Biochemist: What chemical problem does this site pose?

Structural biologist: The target, a sigma factor-like helix-turn-helix DNA-binding protein from an unclassified Exiguobacterium, presents greasy side chains and exposed backbone among charged groups. A binder has to cover the former while accommodating the latter. All structures and outcomes here come from computation, not experiment.

Biochemist: The target sequence is: MSRLSTLITLDTQKAVKRLLNEIPKLRQMAGDGDIDATTLMLDINRVLVNAKLTERQRQVIDLRYVGGLTLADVGAALDVAPQVAHINEGRALNALVREFKRMTEDGDHSFVAHGKDVDA

The starting binder, a 65-residue minibinder, is: MSEEERLETLLKHFRKVLKKKSKEEAKKPAKRFLQNLEGMAETEEDEELREFLEDVAKQLKKYIE

A model of the two together, with the target as the first chain:
């Protein structure tokens, strides 16, 4: 089983953070034709839309995980203290965890299915 | 807010941070952001959004240089 199977259990902030940090690798795998990576990226994008993040929460996620910035730099970008950026990250991560859990419970996803046959 | 507007806002904030950094300090985060933008463009099926992502990536390259 791959690390993707381990990351599929997305019920904590730590797990979601790990997934968000793997996005550049997932994009490269998807560009190389990896169907599981493509499917997972589609689900991640859906969660980012469906989680109903506030504008500030989405900006923090974007700066942290798309922009690759530290929380101090995120604070500087948004003219807030690093502590405020940290709080907003936590709230955003909680919203993402909640939406991943909802999708799992409702069967509204393809990535939570175990990656039991990624060779297909 | 559209994905395009979100990305414009992200770029605006990123530039603000880059102004506060030396060129050497800015390279790693700028390269990571550029890689993400290029990856997003490579897999984006919406032509309009793909072209926007490519344009933002092009602007970021110019800003870094």
């Amino acid at each position: 089983m791959s690390r993707l199977s381990t990351l599929i259990t997305l019920d904590t902030q730590k797990a979601v953070k790990r997934l968000l940090n793997e996005i550049p690798k997932l994009r490269q795998m998807a560009g190389d034709g990896d169907i599981d990576a493509t499917t997972l990226m589609l689900d991640i994008n859906r969660v980012l839309v469906n989680a109903k993040l506030t504008e500030r929460q989405r900006q923090v996620i974007d700066l942290r995980y798309v922009g690759g910035l530290t929380l101090a730099d995120v604070g500087a970008a948004l003219d807030v203290a690093p502590q405020v950026a940290h709080i907003n990250e936590g709230r955003a991560l909680n919203a993402l965890v909640r939406e991943f859990k909802r999708m799992t419970e409702d069967g509204d996803h393809s990535f939570v299915a175990h990656g039991k046959d990624v060779d297909a | 807010m559209s994905e395009e507007e979100r990305l414009e806002t992200l770029l605006k904030h990123f530039r603000k941070v880059l102004k506060k950094k030396s060129k050497e300090e800015a390279k790693k985060p700028a390269k990571r952001f550029l890689q993400n933008l290029e990856g997003m463009a490579e897999t984006e099926e919406d032509e309009e959004l793909r072209e926007f992502l490519e344009d933002v990536a092009k602007q970021l390259k110019k800003y870094i240089e």

Each candidate carries swaps in the parent sequence, the best binder so far. Is glutamine in place of Glu65 predicted to strengthen or weaken binding?

Structural biologist: Neither; predicted binding stays about the same, so the parent stands. This binder loop position makes no steady contact with the target, charged or uncharged.

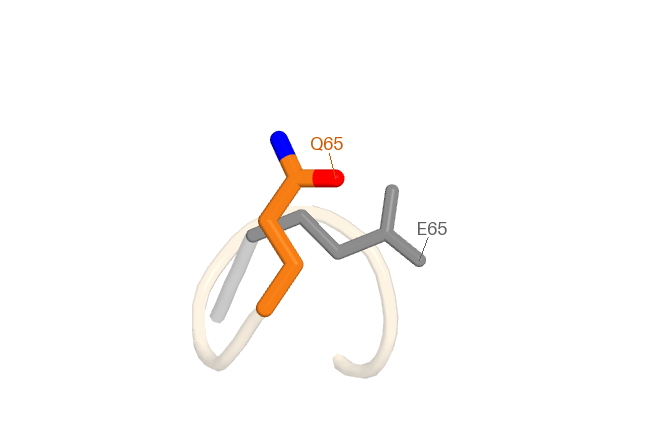
Glutamine in place of Glu65, with the old side chain gray and the new orange; target residues, blue in these close-ups, are too distant to appear. Dashes in these pictures mark polar contacts in a single prediction; the text goes by what most predictions agree on, which may be fewer bonds.

Biochemist: Would isoleucine in place of Leu10, leucine in place of Phe14 and alanine in place of Lys16 leave it binding any differently?

Structural biologist: Yes, more weakly by prediction, so they are dropped. All lie in the binder's first helix. Position 10 loses the target's Leu63, position 14 loses its Gly67, and alanine gives up both the salt bridge to its Asp79 and the hydrogen bond to its Ala77 backbone. Any of these losses could contribute.

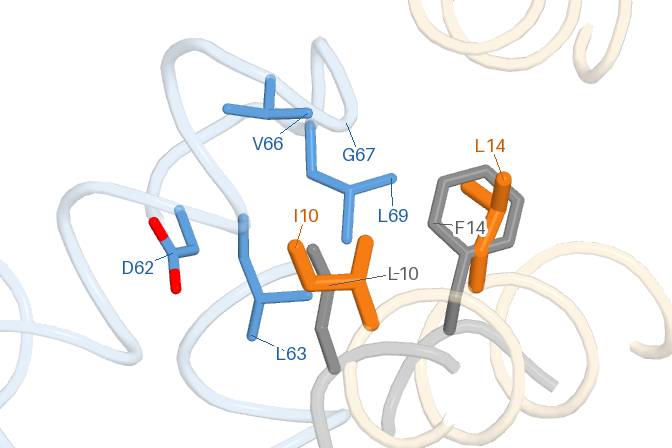
Isoleucine in place of Leu10 and leucine in place of Phe14, with target Asp62, Leu63, Val66, Gly67 and Leu69.

Biochemist: Which way does affinity move with aspartate in place of Glu3 and serine in place of Asn36?

Structural biologist: Downward in the prediction, and the parent stays. Glu3 only grazes the target's Arg58, and the shorter aspartate has no steady partner. Serine, in the binder's second helix, keeps asparagine's packing and backbone hydrogen bond with target Val66. Such small differences leave the decline unexplained.

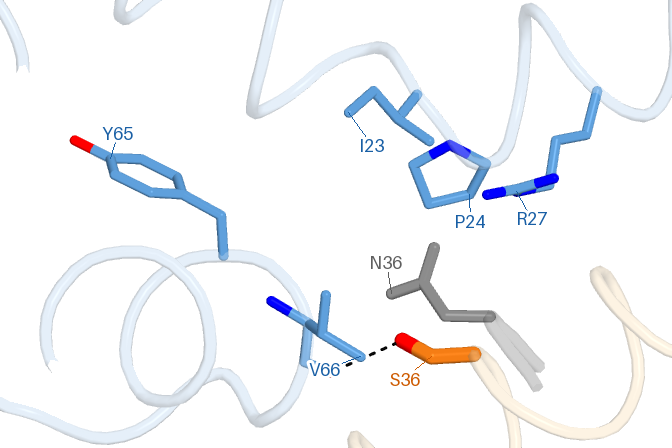
Serine in place of Asn36, with target Pro24, Arg27, Tyr65 and Val66.

Biochemist: Is arginine in place of Glu42 a favourable change?

Structural biologist: Yes, it is predicted to be favourable, and this candidate becomes the parent. Glutamate, in the second helix, hardly reaches the target's Gly31. Arginine rests against that glycine, hydrogen-bonds to its backbone and forms a salt bridge with target Asp32. A long, positive side chain probably suits this acidic spot better than another acid.

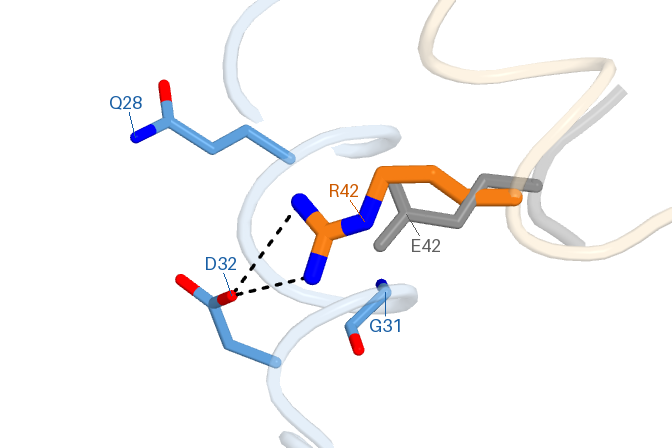
Arginine in place of Glu42, with target Gln28, Gly31 and Asp32.

Biochemist: Would isoleucine in place of Phe14, with arginine in place of Lys20, be a step backward?

Structural biologist: No, the predictions have it standing still, and neither is kept. Isoleucine only skims the target's Gly67 and Leu69, which the ring covers, while either basic residue at 20 just brushes target Ala76. The ring at 14 therefore seems dispensable here.

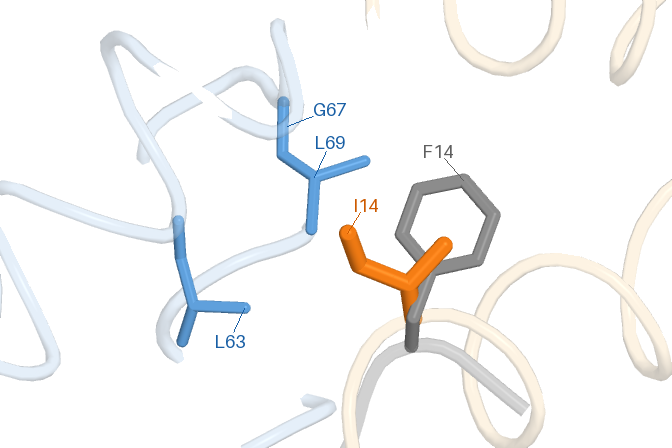
Isoleucine in place of Phe14, with target Leu63, Gly67 and Leu69.

Biochemist: What does phenylalanine in place of Leu10 do to the strength of the complex?

Structural biologist: It is predicted to strengthen it, giving a new parent. The ring keeps leucine's contacts with target Asp62, Leu63 and Val66 and extends to Gly67. Glycine has no side chain, which plausibly leaves room for a broad, flat group. Meanwhile the binder's Phe33 loses that glycine, and its Arg32 gains hydrogen bonds to the backbone of target Leu20 and Tyr65.

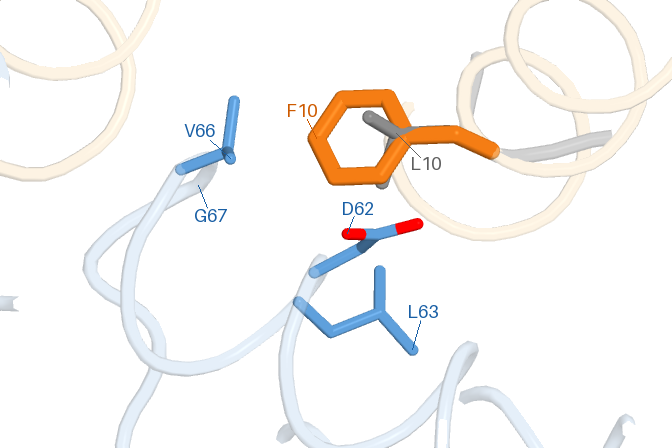
Phenylalanine in place of Leu10, with target Asp62, Leu63, Val66 and Gly67.

Biochemist: Are tyrosine in place of Arg6, arginine in place of His13 and isoleucine in place of Phe33 predicted to strengthen or weaken binding?

Structural biologist: To weaken it greatly, so the parent remains. Tyrosine removes a like-charge pairing with target Arg58 and hydrogen-bonds to target Asp62, which looks helpful. But arginine at 13 loses histidine's contact with the target's Leu63 and its bond to the Ala77 backbone. Isoleucine still meets target Val66, while the binder's Phe10 slips off Gly67. A charge beside the target's leucines may be costly, though no swap is isolated.

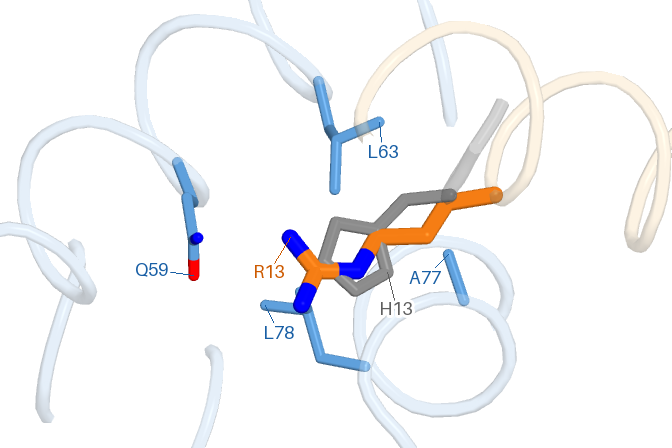
Arginine in place of His13, with target Gln59, Leu63, Ala77 and Leu78.

Biochemist: Would tyrosine in place of Phe33, phenylalanine in place of Met40 and tyrosine in place of Arg42 change binding?

Structural biologist: Yes, it is expected to be far weaker, and all are discarded. Along the second helix, Tyr33 largely loses hold of target Val66, and Phe40 lies against target Arg27 as methionine does. Tyr42 reduces the salt bridge with target Asp32 to a hydrogen bond and loses the bond to the Gly31 backbone. Lost charge pairing and poorer packing may both matter.

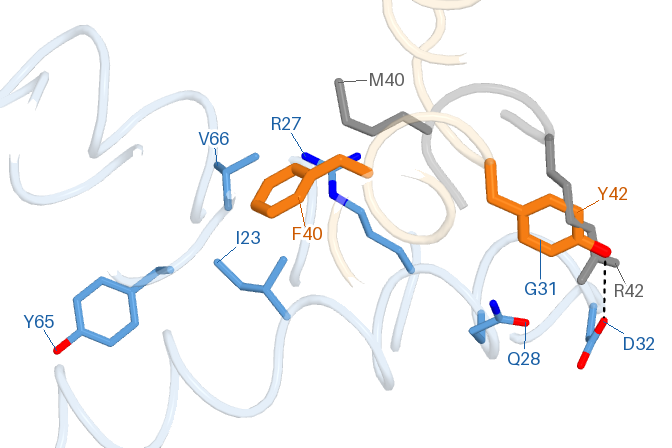
Tyrosine in place of Arg42 and phenylalanine in place of Met40, with target Arg27, Gln28, Gly31 and Asp32.

Biochemist: Where does affinity go with leucine in place of His13?

Structural biologist: Nowhere; the predicted affinity stays put, as does the parent. Leucine cannot make histidine's hydrogen bond to the target's Ala77 backbone, but it nestles against target Gln59, Leu63, Ala77 and Leu78. Extra packing apparently offsets the missing bond.

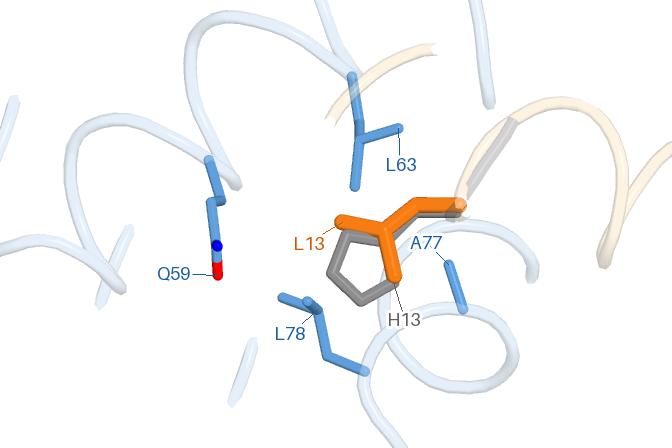
Leucine in place of His13, with target Gln59, Leu63, Ala77 and Leu78.

Biochemist: Is it favourable to have methionine in place of Pro29 and lysine in place of Arg32?

Structural biologist: No, the prediction is strongly unfavourable, and the pair is rejected. Proline, in the second helix, sits against target Leu69, which methionine scarcely contacts. Arginine hydrogen-bonds to the backbone of target Leu20, Asn21 and Tyr65, whereas lysine merely grazes target Gly68. The binder's Gln35, Asn36 and Arg42 also lose contacts, suggesting that the helix sits differently.

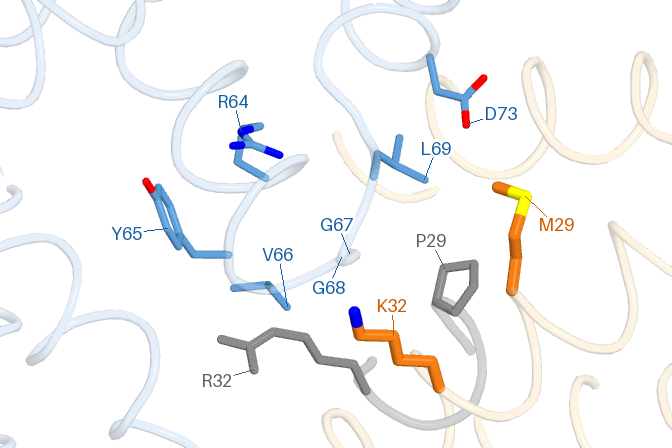
Lysine in place of Arg32 and methionine in place of Pro29, with target Tyr65, Gly68, Leu69 and Asp73.

Biochemist: Would lysine in place of Arg32, with serine in place of Asn36, set the binder back?

Structural biologist: No, it is a predicted step forward, and both enter the parent. Lysine gives up arginine's backbone bonds but still leans on target Pro24. Serine keeps only asparagine's hydrogen bond to target Arg27, and the binder's Gln35 gains one to target Gln28. Perhaps smaller side chains let the helix settle, but the contacts don't clearly explain the gain. Each swap appears earlier in a losing candidate, so context evidently matters.

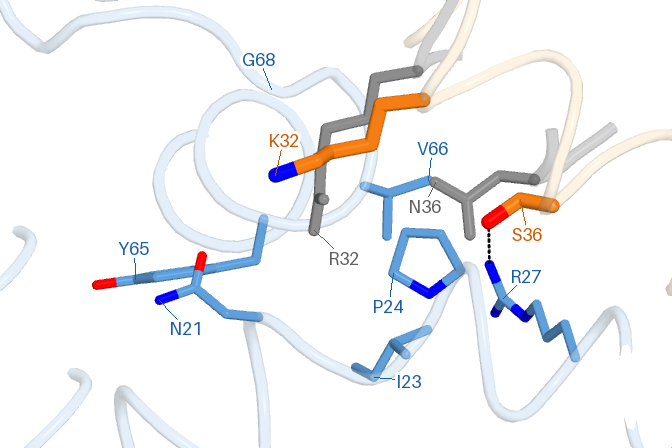
Lysine in place of Arg32 and serine in place of Asn36, with target Asn21, Pro24, Arg27 and Val66.

Biochemist: What happens to the complex with valine in place of Ala30, valine in place of Thr43 and glutamine in place of Glu65?

Structural biologist: It is modelled as stronger, and all three carry forward. Binder positions 30 and 65 have no steady target contact before or after. Thr43 rests on the target's Ala30, which valine touches only lightly, and the binder's Lys32 picks up target Gly68. The benefit may be indirect and cannot be assigned to one swap.

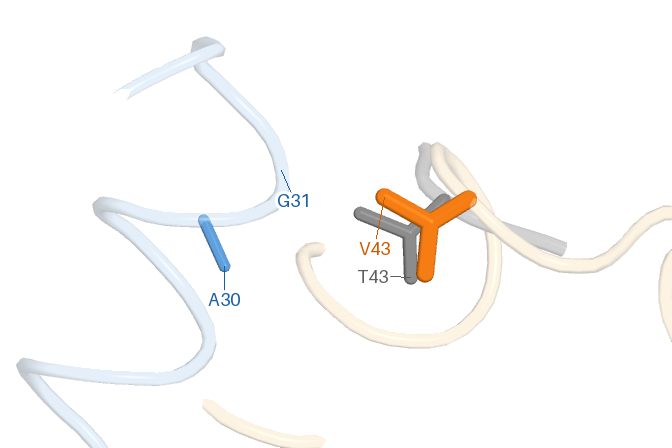
Valine in place of Thr43, with target Ala30 and Gly31.

Biochemist: Is aspartate in place of Ser36 predicted to strengthen or weaken binding?

Structural biologist: To weaken it severely, so serine stays. Serine hydrogen-bonds to target Arg27, and an acid might seem a natural partner, but this candidate yields no reliable bound arrangement. One possibility is that a charge is too costly to bury near the target's Pro24 and Val66, where neutral serine and asparagine both fit.

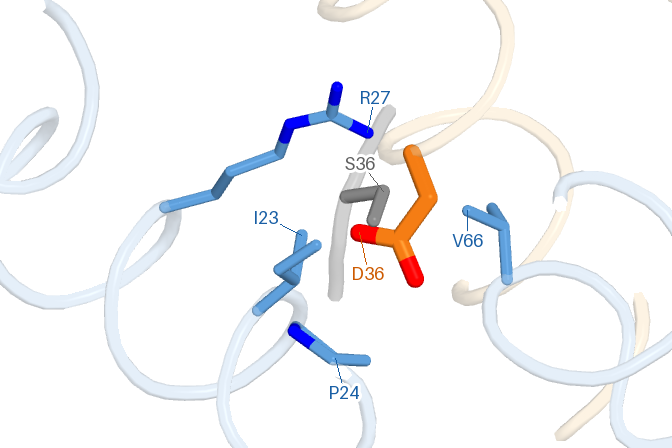
Aspartate in place of Ser36, with target Ile23, Pro24, Arg27 and Val66.

Biochemist: Would leucine in place of Phe33 make any difference to binding?

Structural biologist: Yes, predicted binding is weaker, and the parent holds. Both side chains meet target Val66, but with leucine the binder's Lys32 loses target Pro24 and its Gln35 loses the bond to target Gln28. The ring may help position the second helix.

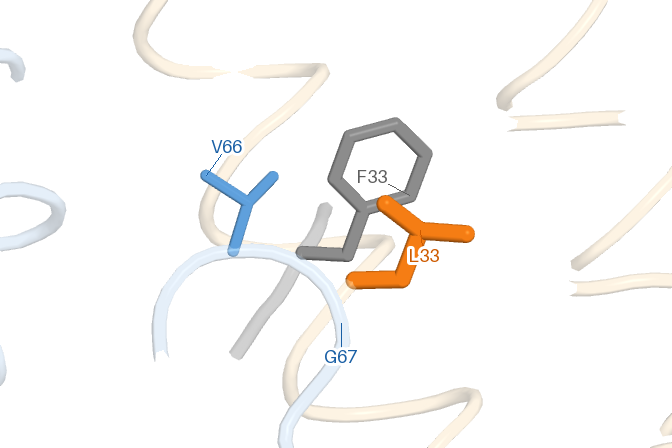
Leucine in place of Phe33, with target Val66 and Gly67.

Biochemist: Which direction does affinity take with asparagine in place of Gln35?

Structural biologist: Downward, as modelled, so glutamine remains. It lies against target Pro24 and Gln28 and hydrogen-bonds to the latter. Asparagine, one methylene shorter, manages only a bond involving backbone with Gln28, and the binder's Ser36 trades target Arg27 for the Val66 backbone. Reach seems to matter here.

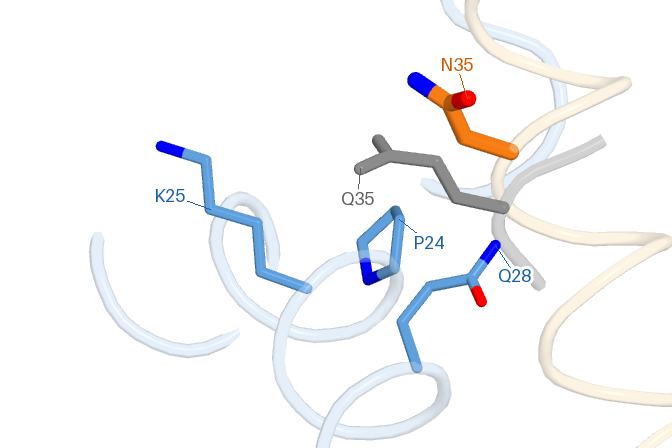
Asparagine in place of Gln35, with target Pro24, Lys25 and Gln28.

Biochemist: Is aspartate in place of Met40 favourable?

Structural biologist: It is predicted to be neutral and is not adopted. A salt bridge to target Arg27 replaces methionine's packing there, but the binder's Ser36 loses its bond to the same arginine. The gain and losses may cancel.

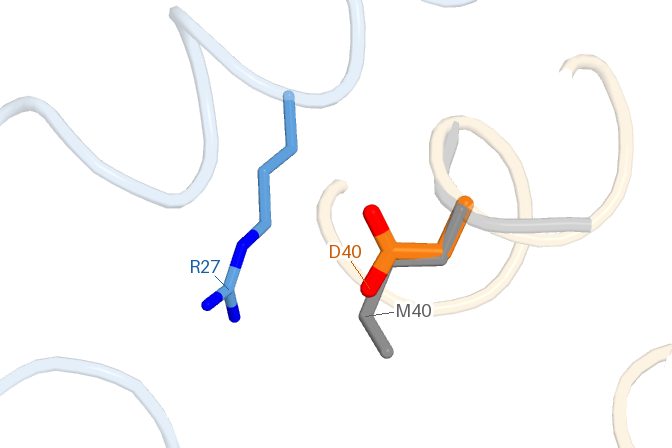
Aspartate in place of Met40, with target Arg27.

Biochemist: Which binder comes out best overall?

Structural biologist: The one carrying Phe10, Val30, Lys32, Ser36, Arg42, Val43 and Gln65. Its modelled interface is confident, and it is predicted to bind far better than the start: MSEEERLETFLKHFRKVLKKKSKEEAKKPVKKFLQSLEGMARVEEDEELREFLEDVAKQLKKYIQ

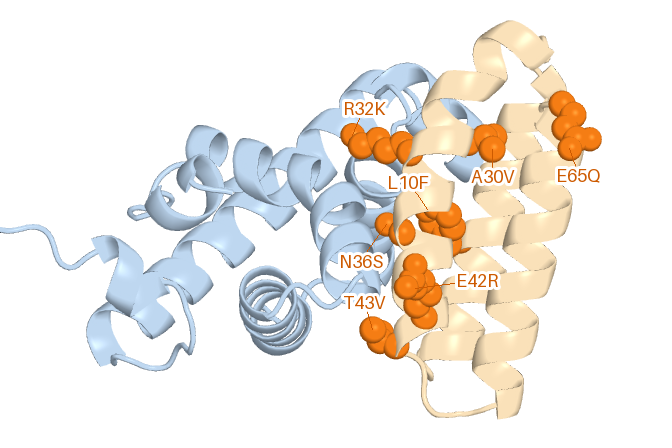
The final complex, with the target pale blue, the binder pale orange and side chains that differ from the start as orange spheres.

Biochemist: So what does this target want from a binder?

Structural biologist: On the binder's first helix, the predictions favour phenylalanine at 10, over target Leu63 and Gly67, and histidine or leucine at 13, beside target Leu78. Phe14 and Val17 cover target Leu69, though isoleucine seems tolerated at 14. Lys16 and the loop's Lys21 pair with target Asp79 and Asp73.

On the second helix, they favour phenylalanine at 33 against target Val66, glutamine at 35 to reach target Gln28, and arginine at 42 for target Asp32. Small, neutral serine at 36 is favoured together with lysine at 32, and Pro29 seems worth keeping against target Leu69. Position 40 accepts methionine or aspartate beside target Arg27.

The predictions argue against aspartate at 36, leucine at 33 and asparagine at 35. Arginine at 13, methionine at 29 and tyrosine at 33 or 42 are also suspect, though seen only in combinations.